# Fitting an antibody to an Rrf2 family regulator

The starting design is an antibody Fv that sits across helices and adjoining loops of its target, an Rrf2 family transcriptional regulator from Bacillota. All structures and binding effects here are computed predictions, not experimental results.

Target sequence: MISTKGRYSIRILLDLAEHRNGGYIPMKEVAARQDISLKYIEKLMPALKAAGFIESVHGIGGGYRLAREPETYTLWDILLRSEGDLAPVSCLKDGAGACARAADCRTLPVWEGYYRVTREYFSGVTLADLMSLPQGDNYVI

Starting design: VH: QVQLVQSGAEVKKPGASVKVSCKASGYIFTHRRMHWVRQAPGQGLEWMGYINPRFGLIKYNEKFRGKATMTSDTSASTAYMELSSLRSDDTAVYYCARQPLTGDLEAYWGQGTTVTVSS VL: DIVMTQSPSTLSASVGDRVTITCKASQDVSNLLAWYQQKPGKAPKLLISDANRLASGVPSRFSGSGSGTEFTLTISSLQPDDFATYFCQQLYSSPLTFGQGTKLEIK

Modelled complex:
């Protein structure tokens, strides 16, 4: 489900969106502002880059920036790509196909409903939406 | 079943205003943005903007800023679009729409509201 | 504004034909492109989302491909129900612009 990987990925990408200046942002600045260890941010960045969410440049003035406009990043997409899977049960995983017990499983419709509502909920929020809200200095997602 | 039901056709004179409604059902209204799209007679589709009813956030296509005003009433699950200072070139069909989610395979459109502006 | 240019503007074809409609974006829109079908007097209907994902209830003869700036909608074997106008829309950056449309007519 949703773990520290997902929550911190949202915070990192939102930080890049809010400090967007046309250049690249050093990882140490993101770490300091978000109070996330640099070592942990370094663990998250490969998946975010593989997802196409960030671009990087090496050397002096190097760092990271958003690859796309903040409006194109839904919280659902960020969570899905950082966690790898958000299905509440294995039968609903992307690429799982039909579950062998799906026709006989009395609880599967409940999990399907939960998954659908959760996807709709998070897909209704983008980084651009979050940037437009009053900043909560103590918010931790 | 998700449904978007719009108010009926309107005939207006130049200089008047019109308010089109879009009542949503079959989902939680505040979970999704509501978009507005217009289609002039014999022409293509133009995106006018959206309202995010969860936060009251509105994004206008700059072409329609000052012409269109988007609002919503969350207690009625209804989005509104008001067009002011109507001119003959505002004659069009106006749609409300719920755009597809990333990873979602569905979109929903209202039936359209024809607004005719004639002297 | 991102300009979406469809080609051709009008296409005449016969039942059973394979047709391809192209949509070009004036800048990179990633895979954030949708295709719609519209019949006279009706609201548009989603055919393809995310450039290549077939929408619910849409026949498998429809397919989409492309990313970045060039996209195609393909109908592998035209049926009588497919004669309509087709629009692409980029969902990358506001304003979320549509192509001008491609009218598919019976030959």
């Amino acid at each position: 489900m949703i773990s520290t990987k997902g929550r911190y990925s949202i915070r990192i990408l939102l930080d890049l969106a809010e400090h967007r200046n046309g250049g690249y942002i050093p990882m140490k600045e993101v770490a300091a502002r978000q109070d996330i260890s640099l070592k942990y941010i370094e663990k998250l960045m490969p998946a975010l880059k593989a997802a196409g969410f960030i671009e990087s440049v090496h050397g002096i003035g190097g760092g990271y920036r958003l690859a796309r406009e903040p409006e194109t990043y839904t919280l659902w997409d960020i969570l899905l790509r950082s966690e790898g899977d958000l299905a509440p049960v294995s039968c609903l995983k992307d690429g799982a196909g039909a579950c062998a017990r799906a026709a006989d499983c009395r609880t599967l419709p409940v999990w399907e409903g939960y998954y659908r509502v959760t996807r709709e909920y998070f897909s209704g929020v983008t980084l651009a939406d979050l940037m437009s809200l009053p900043q909560g200095d103590n918010y931790v997602i | 079943q998700v449904q978007l039901v719009q108010s009926g056709a309107e005939v207006k004179k130049p200089g008047a205003s019109v308010k089109v409604s879009c009542k949503a059902s079959g989902y939680i209204f505040t979970h999704r943005r509501m978009h507005w799209v217009r289609q002039a007679p014999g022409q293509g589709l133009e995106w006018m903007g959206y309202i995010n009813p969860r936060f009251g956030l509105i994004k206008y296509n700059e072409k329609f800023r000052g012409k269109a005003t988007m609002t919503s009433d969350t207690s009625a699950s209804t989005a509104y679009m008001e067009l002011s200072s109507l001119r003959s070139d505002d004659t069009a069909v106006y749609y409300c729409a719920r755009q597809p989610l990333t990873g979602d395979l569905e979109a929903y459109w209202g039936q359209g509201t024809t607004v005719t502006v004639s002297s | 504004d991102i300009v979406m240019t469809q080609s051709p503007s009008t296409l005449s074809a016969s039942v059973g034909d394979r047709v391809t409609i192209t949509c070009k974006a004036s800048q990179d829109v990633s895979n954030l492109l949708a295709w719609y079908q519209q019949k006279p007097g009706k609201a548009p209907k989603l055919l393809i989302s995310d450039a290549n994902r077939l929408a619910s209830g849409v026949p498998s003869r429809f397919s989409g491909s492309g990313s970045g700036t060039e996209f195609t909608l393909t109908i592998s074997s035209l049926q009588p129900d497919d004669f309509a106008t087709y629009f692409c829309q980029q969902l990358y950056s506001s304003p979320l612009t549509f192509g001008q449309g491609t009218k598919l007519e019976i030959k």

Numbering is sequential along each chain, not by an antibody scheme. Heavy-chain His31 and Arg54 lie against target Tyr121, while heavy-chain Phe55 covers target Val125, Asp129 and Leu133. Heavy-chain Arg33, Arg98 and Asp104 form salt bridges with target Asp129, Glu120 and Arg119, respectively. The light chain meets target Glu69, Glu71 and Thr72.

Each mutant is compared with the parent sequence, meaning the best design so far.

## CDR-H2, CDR-L3 and their neighbors

The first mutant is heavy-chain Phe55→Tyr + light-chain Leu96→Gly. The phenylalanine covers the target's Val125 patch, while the leucine has no steady target contact. Predicted binding is much weaker, and no reliable pose emerges. The added hydroxyl or a loop loosened by glycine could be responsible.

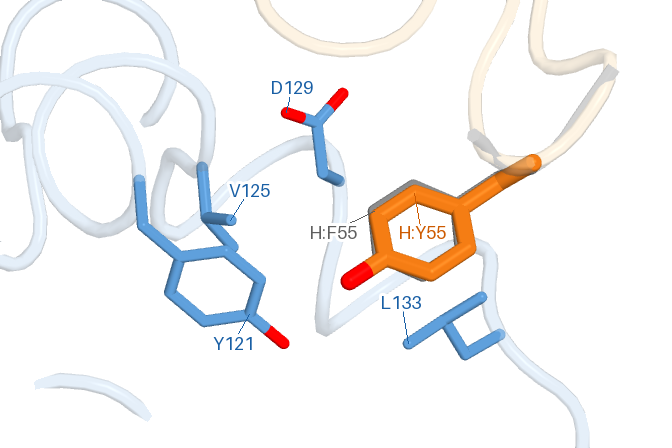
Heavy-chain Phe55→Tyr, with the old side chain in gray, the new one in orange, and target Tyr121, Val125, Asp129 and Leu133 in blue. The close-ups each come from a single predicted structure, whose polar contacts are dashed; the description keeps to bonds found in a majority of the models.

Heavy-chain Tyr27→Lys + light-chain Leu91→Asp replaces residues that graze target Glu120 and Thr72, respectively. Predicted binding is far weaker, with no dependable pose. The old side chains may support their own loops in ways that charged ones cannot.

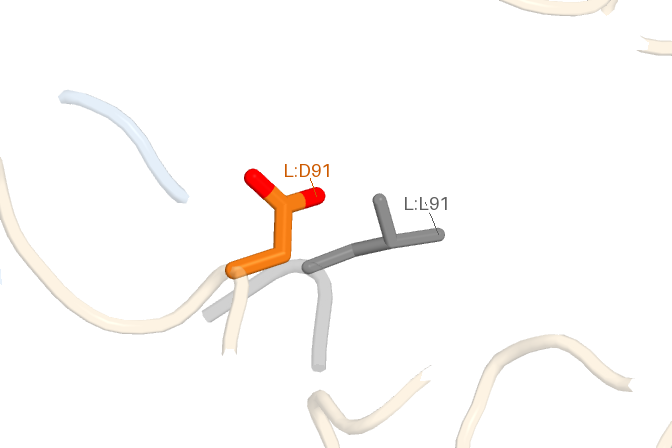
Light-chain Leu91→Asp, with no target residue near enough to draw.

In heavy-chain Tyr50→Asn + light-chain Tyr92→Leu, the first tyrosine has no lasting target contact and the second rests on target Glu69. The pair gives weaker predicted binding. Losing either ring might matter, but the pose is too uncertain to tell.

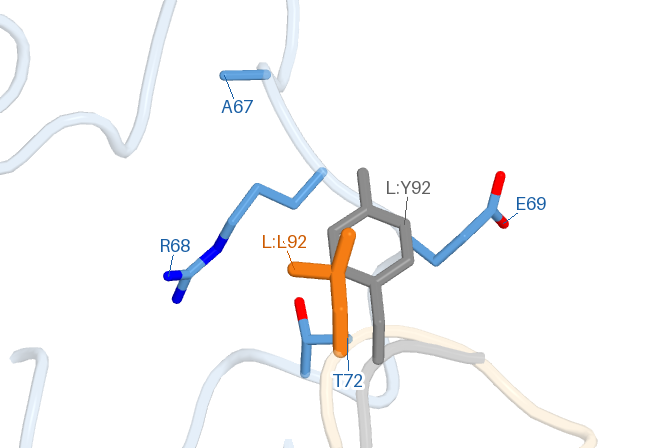
Light-chain Tyr92→Leu beside target Ala67, Arg68, Glu69 and Thr72.

Next comes heavy-chain Arg54→Leu + light-chain Asn52→Ser + light-chain Ser94→Val. The arginine hydrogen-bonds to the backbone of target Tyr121, the asparagine has no regular partner, and the original serine bonds to target Glu71. Predicted binding is about the same.

The leucine still lies against target Tyr121 and the valine skims Glu71, but neither side chain can hydrogen-bond. New polar contacts from heavy-chain Arg33 and Tyr50 to target Glu71 may offset the losses.

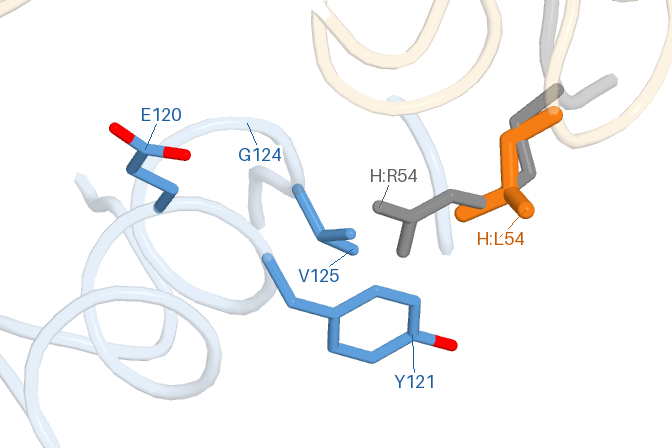
Heavy-chain Arg54→Leu with target Glu120, Tyr121, Gly124 and Val125.

Heavy-chain Leu57→Lys + Leu101→Gly removes one leucine resting on target Asp129 and Ser132 and another brushing target Ser123. Predicted binding hardly changes. The lysine only grazes target Ala128 and Asp129, and the glycine just reaches target Thr74. Placing a positive charge near an aspartate does not guarantee a salt bridge.

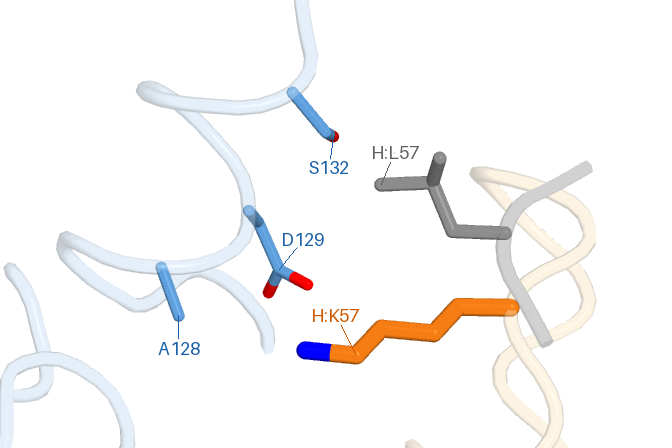
Heavy-chain Leu57→Lys near target Ala128, Asp129 and Ser132.

Heavy-chain Phe55→Tyr + light-chain Tyr92→Phe + light-chain Ser93→Lys changes the rings on target Val125 and Glu69, along with a serine lacking steady contact. Predicted binding stays roughly level.

The new tyrosine covers the same patch, the new phenylalanine meets target Arg68, and the lysine lies against target Glu69. Tyrosine thus seems tolerated at heavy-chain 55, which makes light-chain Gly96 the likelier problem in the first mutant.

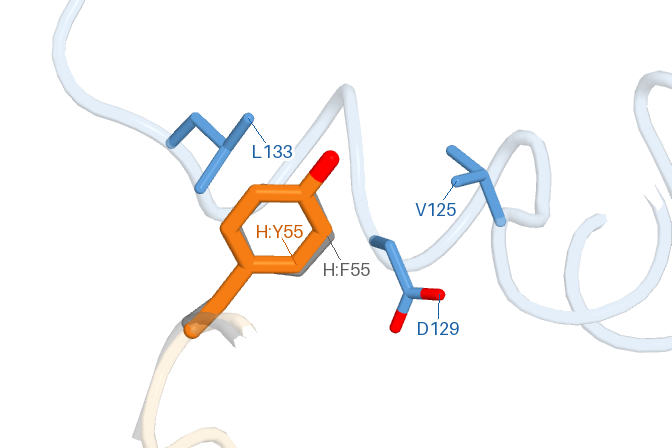
Heavy-chain Phe55→Tyr with target Val125, Asp129 and Leu133.

Heavy-chain Tyr27→Pro + light-chain Ser93→Asn alters the tyrosine that brushes target Glu120 and the same unengaged serine. Predicted binding is much weaker, and the pose is unreliable. Both mutants lacking heavy-chain Tyr27 fare badly, suggesting that it shapes CDR-H1, though neither isolates it. The starting design remains the parent sequence.

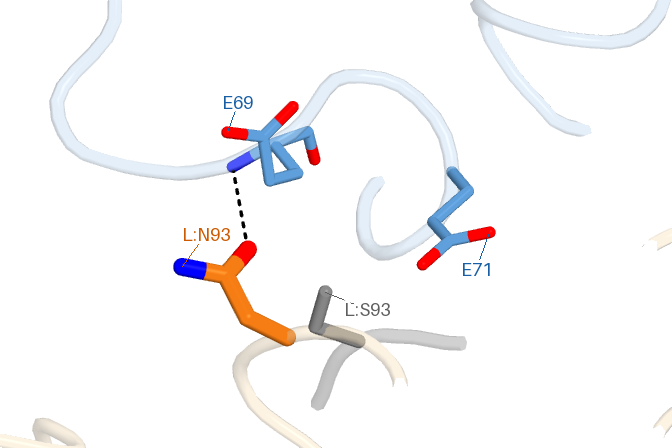
Light-chain Ser93→Asn near target Glu69 and Glu71.

## CDR-H1, CDR-L1 and the CDR3 loops

In heavy-chain His31→Phe + heavy-chain Tyr50→His + light-chain Leu32→Phe, the original histidine touches target Tyr121, the tyrosine has no steady partner, and the leucine touches target Thr72. Predicted binding is much stronger, and this mutant becomes the parent sequence.

Heavy-chain Phe31 spreads over target Val117, Glu120 and Tyr121, while light-chain Phe32 reaches target Arg68 as well as Thr72. Heavy-chain His50 stays unengaged. Light-chain Tyr92 gains a hydrogen bond to the backbone of target Glu69, although heavy-chain Arg98 loses its salt bridge. Broader packing by the two phenyl rings is a plausible explanation, but no single mutation can take the credit.

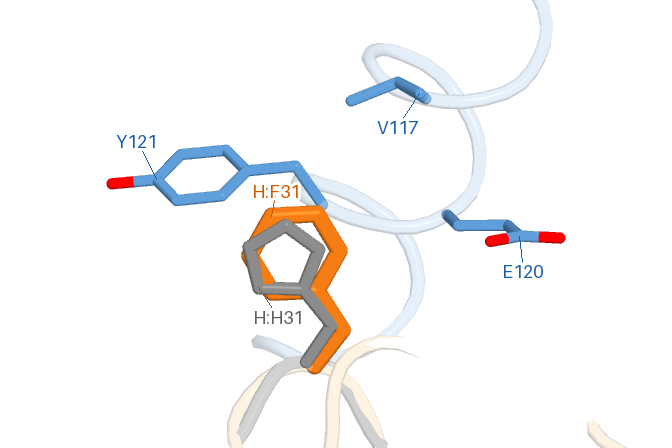
Heavy-chain His31→Phe with target Val117, Glu120 and Tyr121.

Heavy-chain Leu101→Thr + light-chain Leu96→Phe changes leucines that now rest on target Ser123 and graze target Glu71, respectively. Predicted binding is stronger, so both mutations join the parent sequence.

The threonine settles against target Thr74 and the phenylalanine against target Glu71. Heavy-chain Arg98 regains its bridge to target Glu120, and target Arg119 gains a hydrogen bond with the backbone of heavy-chain Gly103 and a salt bridge with heavy-chain Asp104. The smaller threonine may let CDR-H3 seat better while the ring fills spare room.

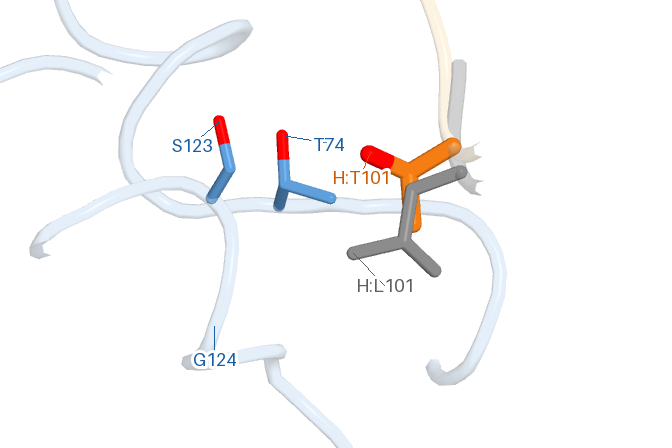
Heavy-chain Leu101→Thr among target Thr74, Ser123 and Gly124.

## Around target Val125 and Glu71

Heavy-chain Arg32→Lys + Phe55→Lys replaces an arginine now salt-bridged to target Glu120 and the ring over target Val125, Asp129 and Leu133. Predicted binding is far weaker.

Heavy-chain Lys32 trades the bridge for hydrogen bonds to target Ser123 and the Glu120 backbone, while heavy-chain Lys55 keeps only target Leu133. Heavy-chain Asn52 and Arg54 also lose their bonds to the target backbone. A flexible, charged side chain probably covers this largely hydrophobic patch poorly.

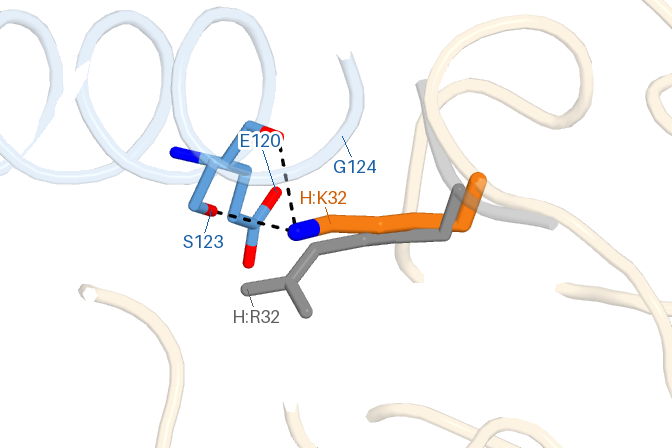
Heavy-chain Arg32→Lys with target Glu120, Ser123 and Gly124.

Light-chain Leu91→Ile + Phe96→Trp changes a leucine skimming target Thr72 and the ring against target Glu71. The result is weaker predicted binding. The isoleucine makes no steady contact and the tryptophan only brushes the glutamate, suggesting that shape matters more here than bulk.

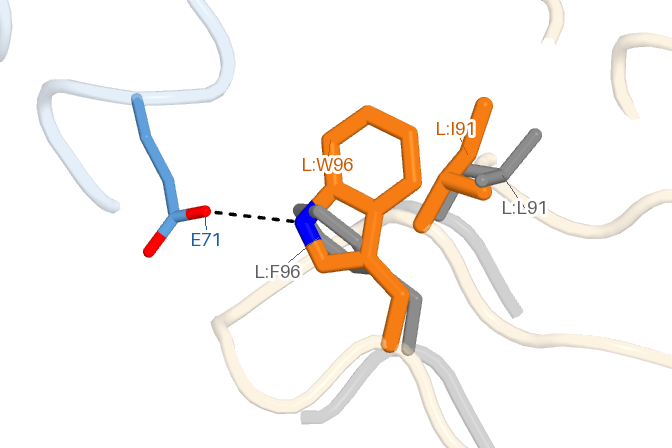
Light-chain Phe96→Trp + Leu91→Ile with target Glu71.

Heavy-chain Phe55→Arg + heavy-chain Thr101→Leu + light-chain Ser93→Arg alters the ring on the target's Val125 patch, the threonine on target Thr74, and a serine grazing target Glu69 and Glu71. Predicted binding becomes much weaker. With no trustworthy pose, contacts cannot explain it, though it fits the idea that heavy-chain 55 needs a ring.

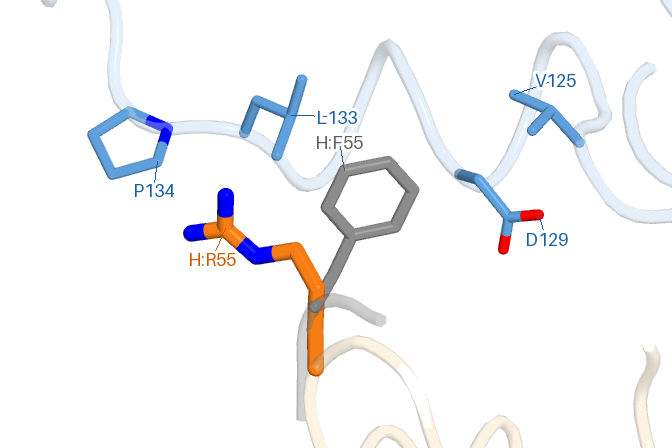
Heavy-chain Phe55→Arg with target Val125, Asp129, Leu133 and Pro134.

## Around target Tyr121 and Thr72

Heavy-chain Phe31→His + Asn52→Tyr replaces the ring on target Glu120 and Tyr121 and an asparagine bonded to target Asp129 and the Gly124 backbone. Predicted binding is weaker.

The histidine keeps only target Tyr121. The new tyrosine retains the backbone bond and lies over target Val125 and Asp129, which heavy-chain Phe55 gives up. It may simply be crowding out its neighbor.

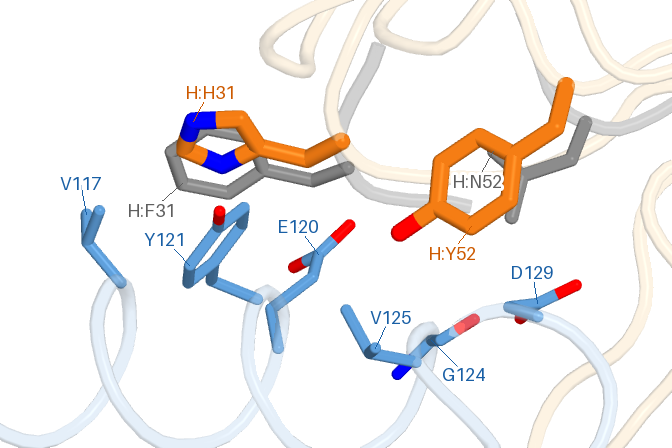
Heavy-chain Asn52→Tyr + Phe31→His with target Val117, Glu120, Tyr121, Gly124, Val125 and Asp129.

Heavy-chain Thr101→Leu + light-chain Phe32→Leu restores two starting residues, replacing the threonine on target Thr74 and the ring on target Arg68 and Thr72. Predicted binding comes out weaker. The leucines keep the contacts with target Thr74 and Thr72 but miss Arg68, and heavy-chain Asp104 loses its bridge to target Arg119. At least one of the replaced residues appears to contribute.

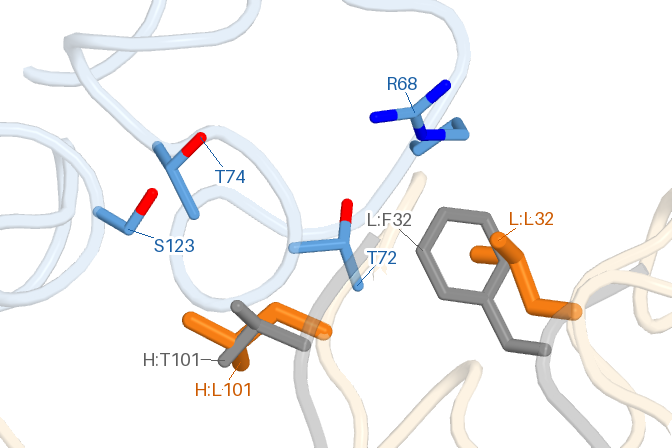
Light-chain Phe32→Leu + heavy-chain Thr101→Leu with target Arg68, Thr72, Thr74 and Ser123.

Heavy-chain Phe31→Gln + heavy-chain Arg54→Asn + light-chain Phe32→Leu changes both residues lying on target Tyr121, plus the ring on target Arg68 and Thr72. This mutant has much weaker predicted binding.

The glutamine still meets target Glu120 and Tyr121, but the asparagine merely brushes Tyr121 and Val125, and the leucine misses Arg68. CDR-H3 also loses its salt bridges. Thinner packing at both sites may unsettle the loop between them.

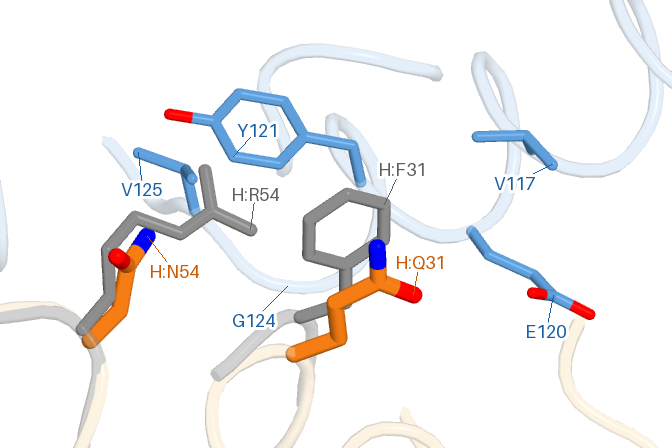
Heavy-chain Phe31→Gln + Arg54→Asn with target Val117, Glu120, Tyr121, Gly124 and Val125.

Heavy-chain His50→Tyr + light-chain Val29→Ile + light-chain Ser94→Thr changes two residues without steady target contacts and a serine hydrogen-bonded to target Glu71. Predicted binding is essentially unchanged, and the parent sequence stays. The isoleucine remains unengaged, and the threonine touches the glutamate without bonding to it. The tyrosine supplies a hydrogen bond there instead, perhaps compensating.

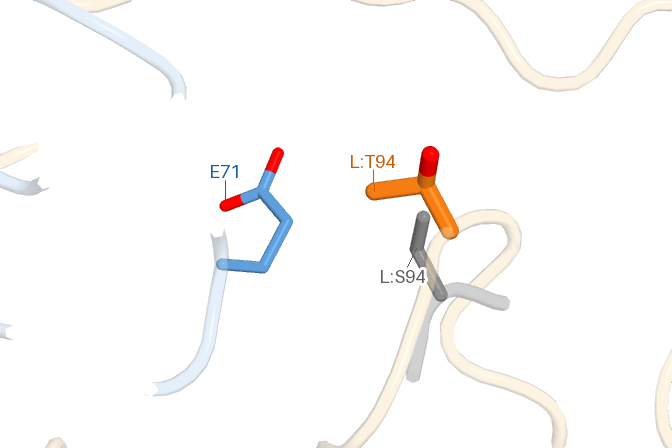
Light-chain Ser94→Thr beside target Glu71.

## What this target wants

The best design carries heavy-chain His31→Phe + Tyr50→His + Leu101→Thr and light-chain Leu32→Phe + Leu96→Phe. Its predicted binding is much stronger than the starting design's, with moderate confidence in the modeled interface.

Final design: VH: QVQLVQSGAEVKKPGASVKVSCKASGYIFTFRRMHWVRQAPGQGLEWMGHINPRFGLIKYNEKFRGKATMTSDTSASTAYMELSSLRSDDTAVYYCARQPTTGDLEAYWGQGTTVTVSS VL: DIVMTQSPSTLSASVGDRVTITCKASQDVSNFLAWYQQKPGKAPKLLISDANRLASGVPSRFSGSGSGTEFTLTISSLQPDDFATYFCQQLYSSPFTFGQGTKLEIK

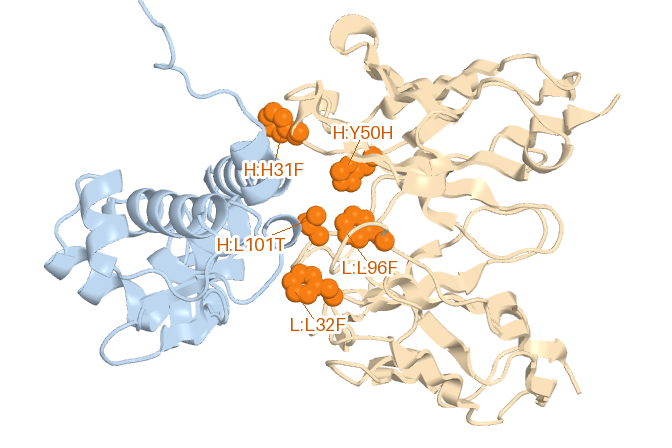
The whole final complex, with the target in pale blue, the binder in pale orange, and side chains that differ from the start as orange spheres.

The predictions favor aromatic rings at heavy-chain 31 against target Glu120 and Tyr121, heavy-chain 55 over target Val125 and Leu133, and light-chain 32 and 92 around target Arg68. They also favor light-chain Phe96 on target Glu71, together with the compact heavy-chain Thr101 on target Thr74. Polar residues complete the fit: heavy-chain Arg32 and Arg98 pair with target Glu120, heavy-chain Asp104 with target Arg119, and heavy-chain Arg33 and Asn52 with target Asp129.

Because the mutations come in groups, the cautions are inferences too. The predictions argue against a positive charge at heavy-chain 55, a bulky ring at heavy-chain 52, and glycine or tryptophan at light-chain 96. They also favor keeping heavy-chain Tyr27 and light-chain Leu91, which scarcely reach the target but may hold the binding loops in shape.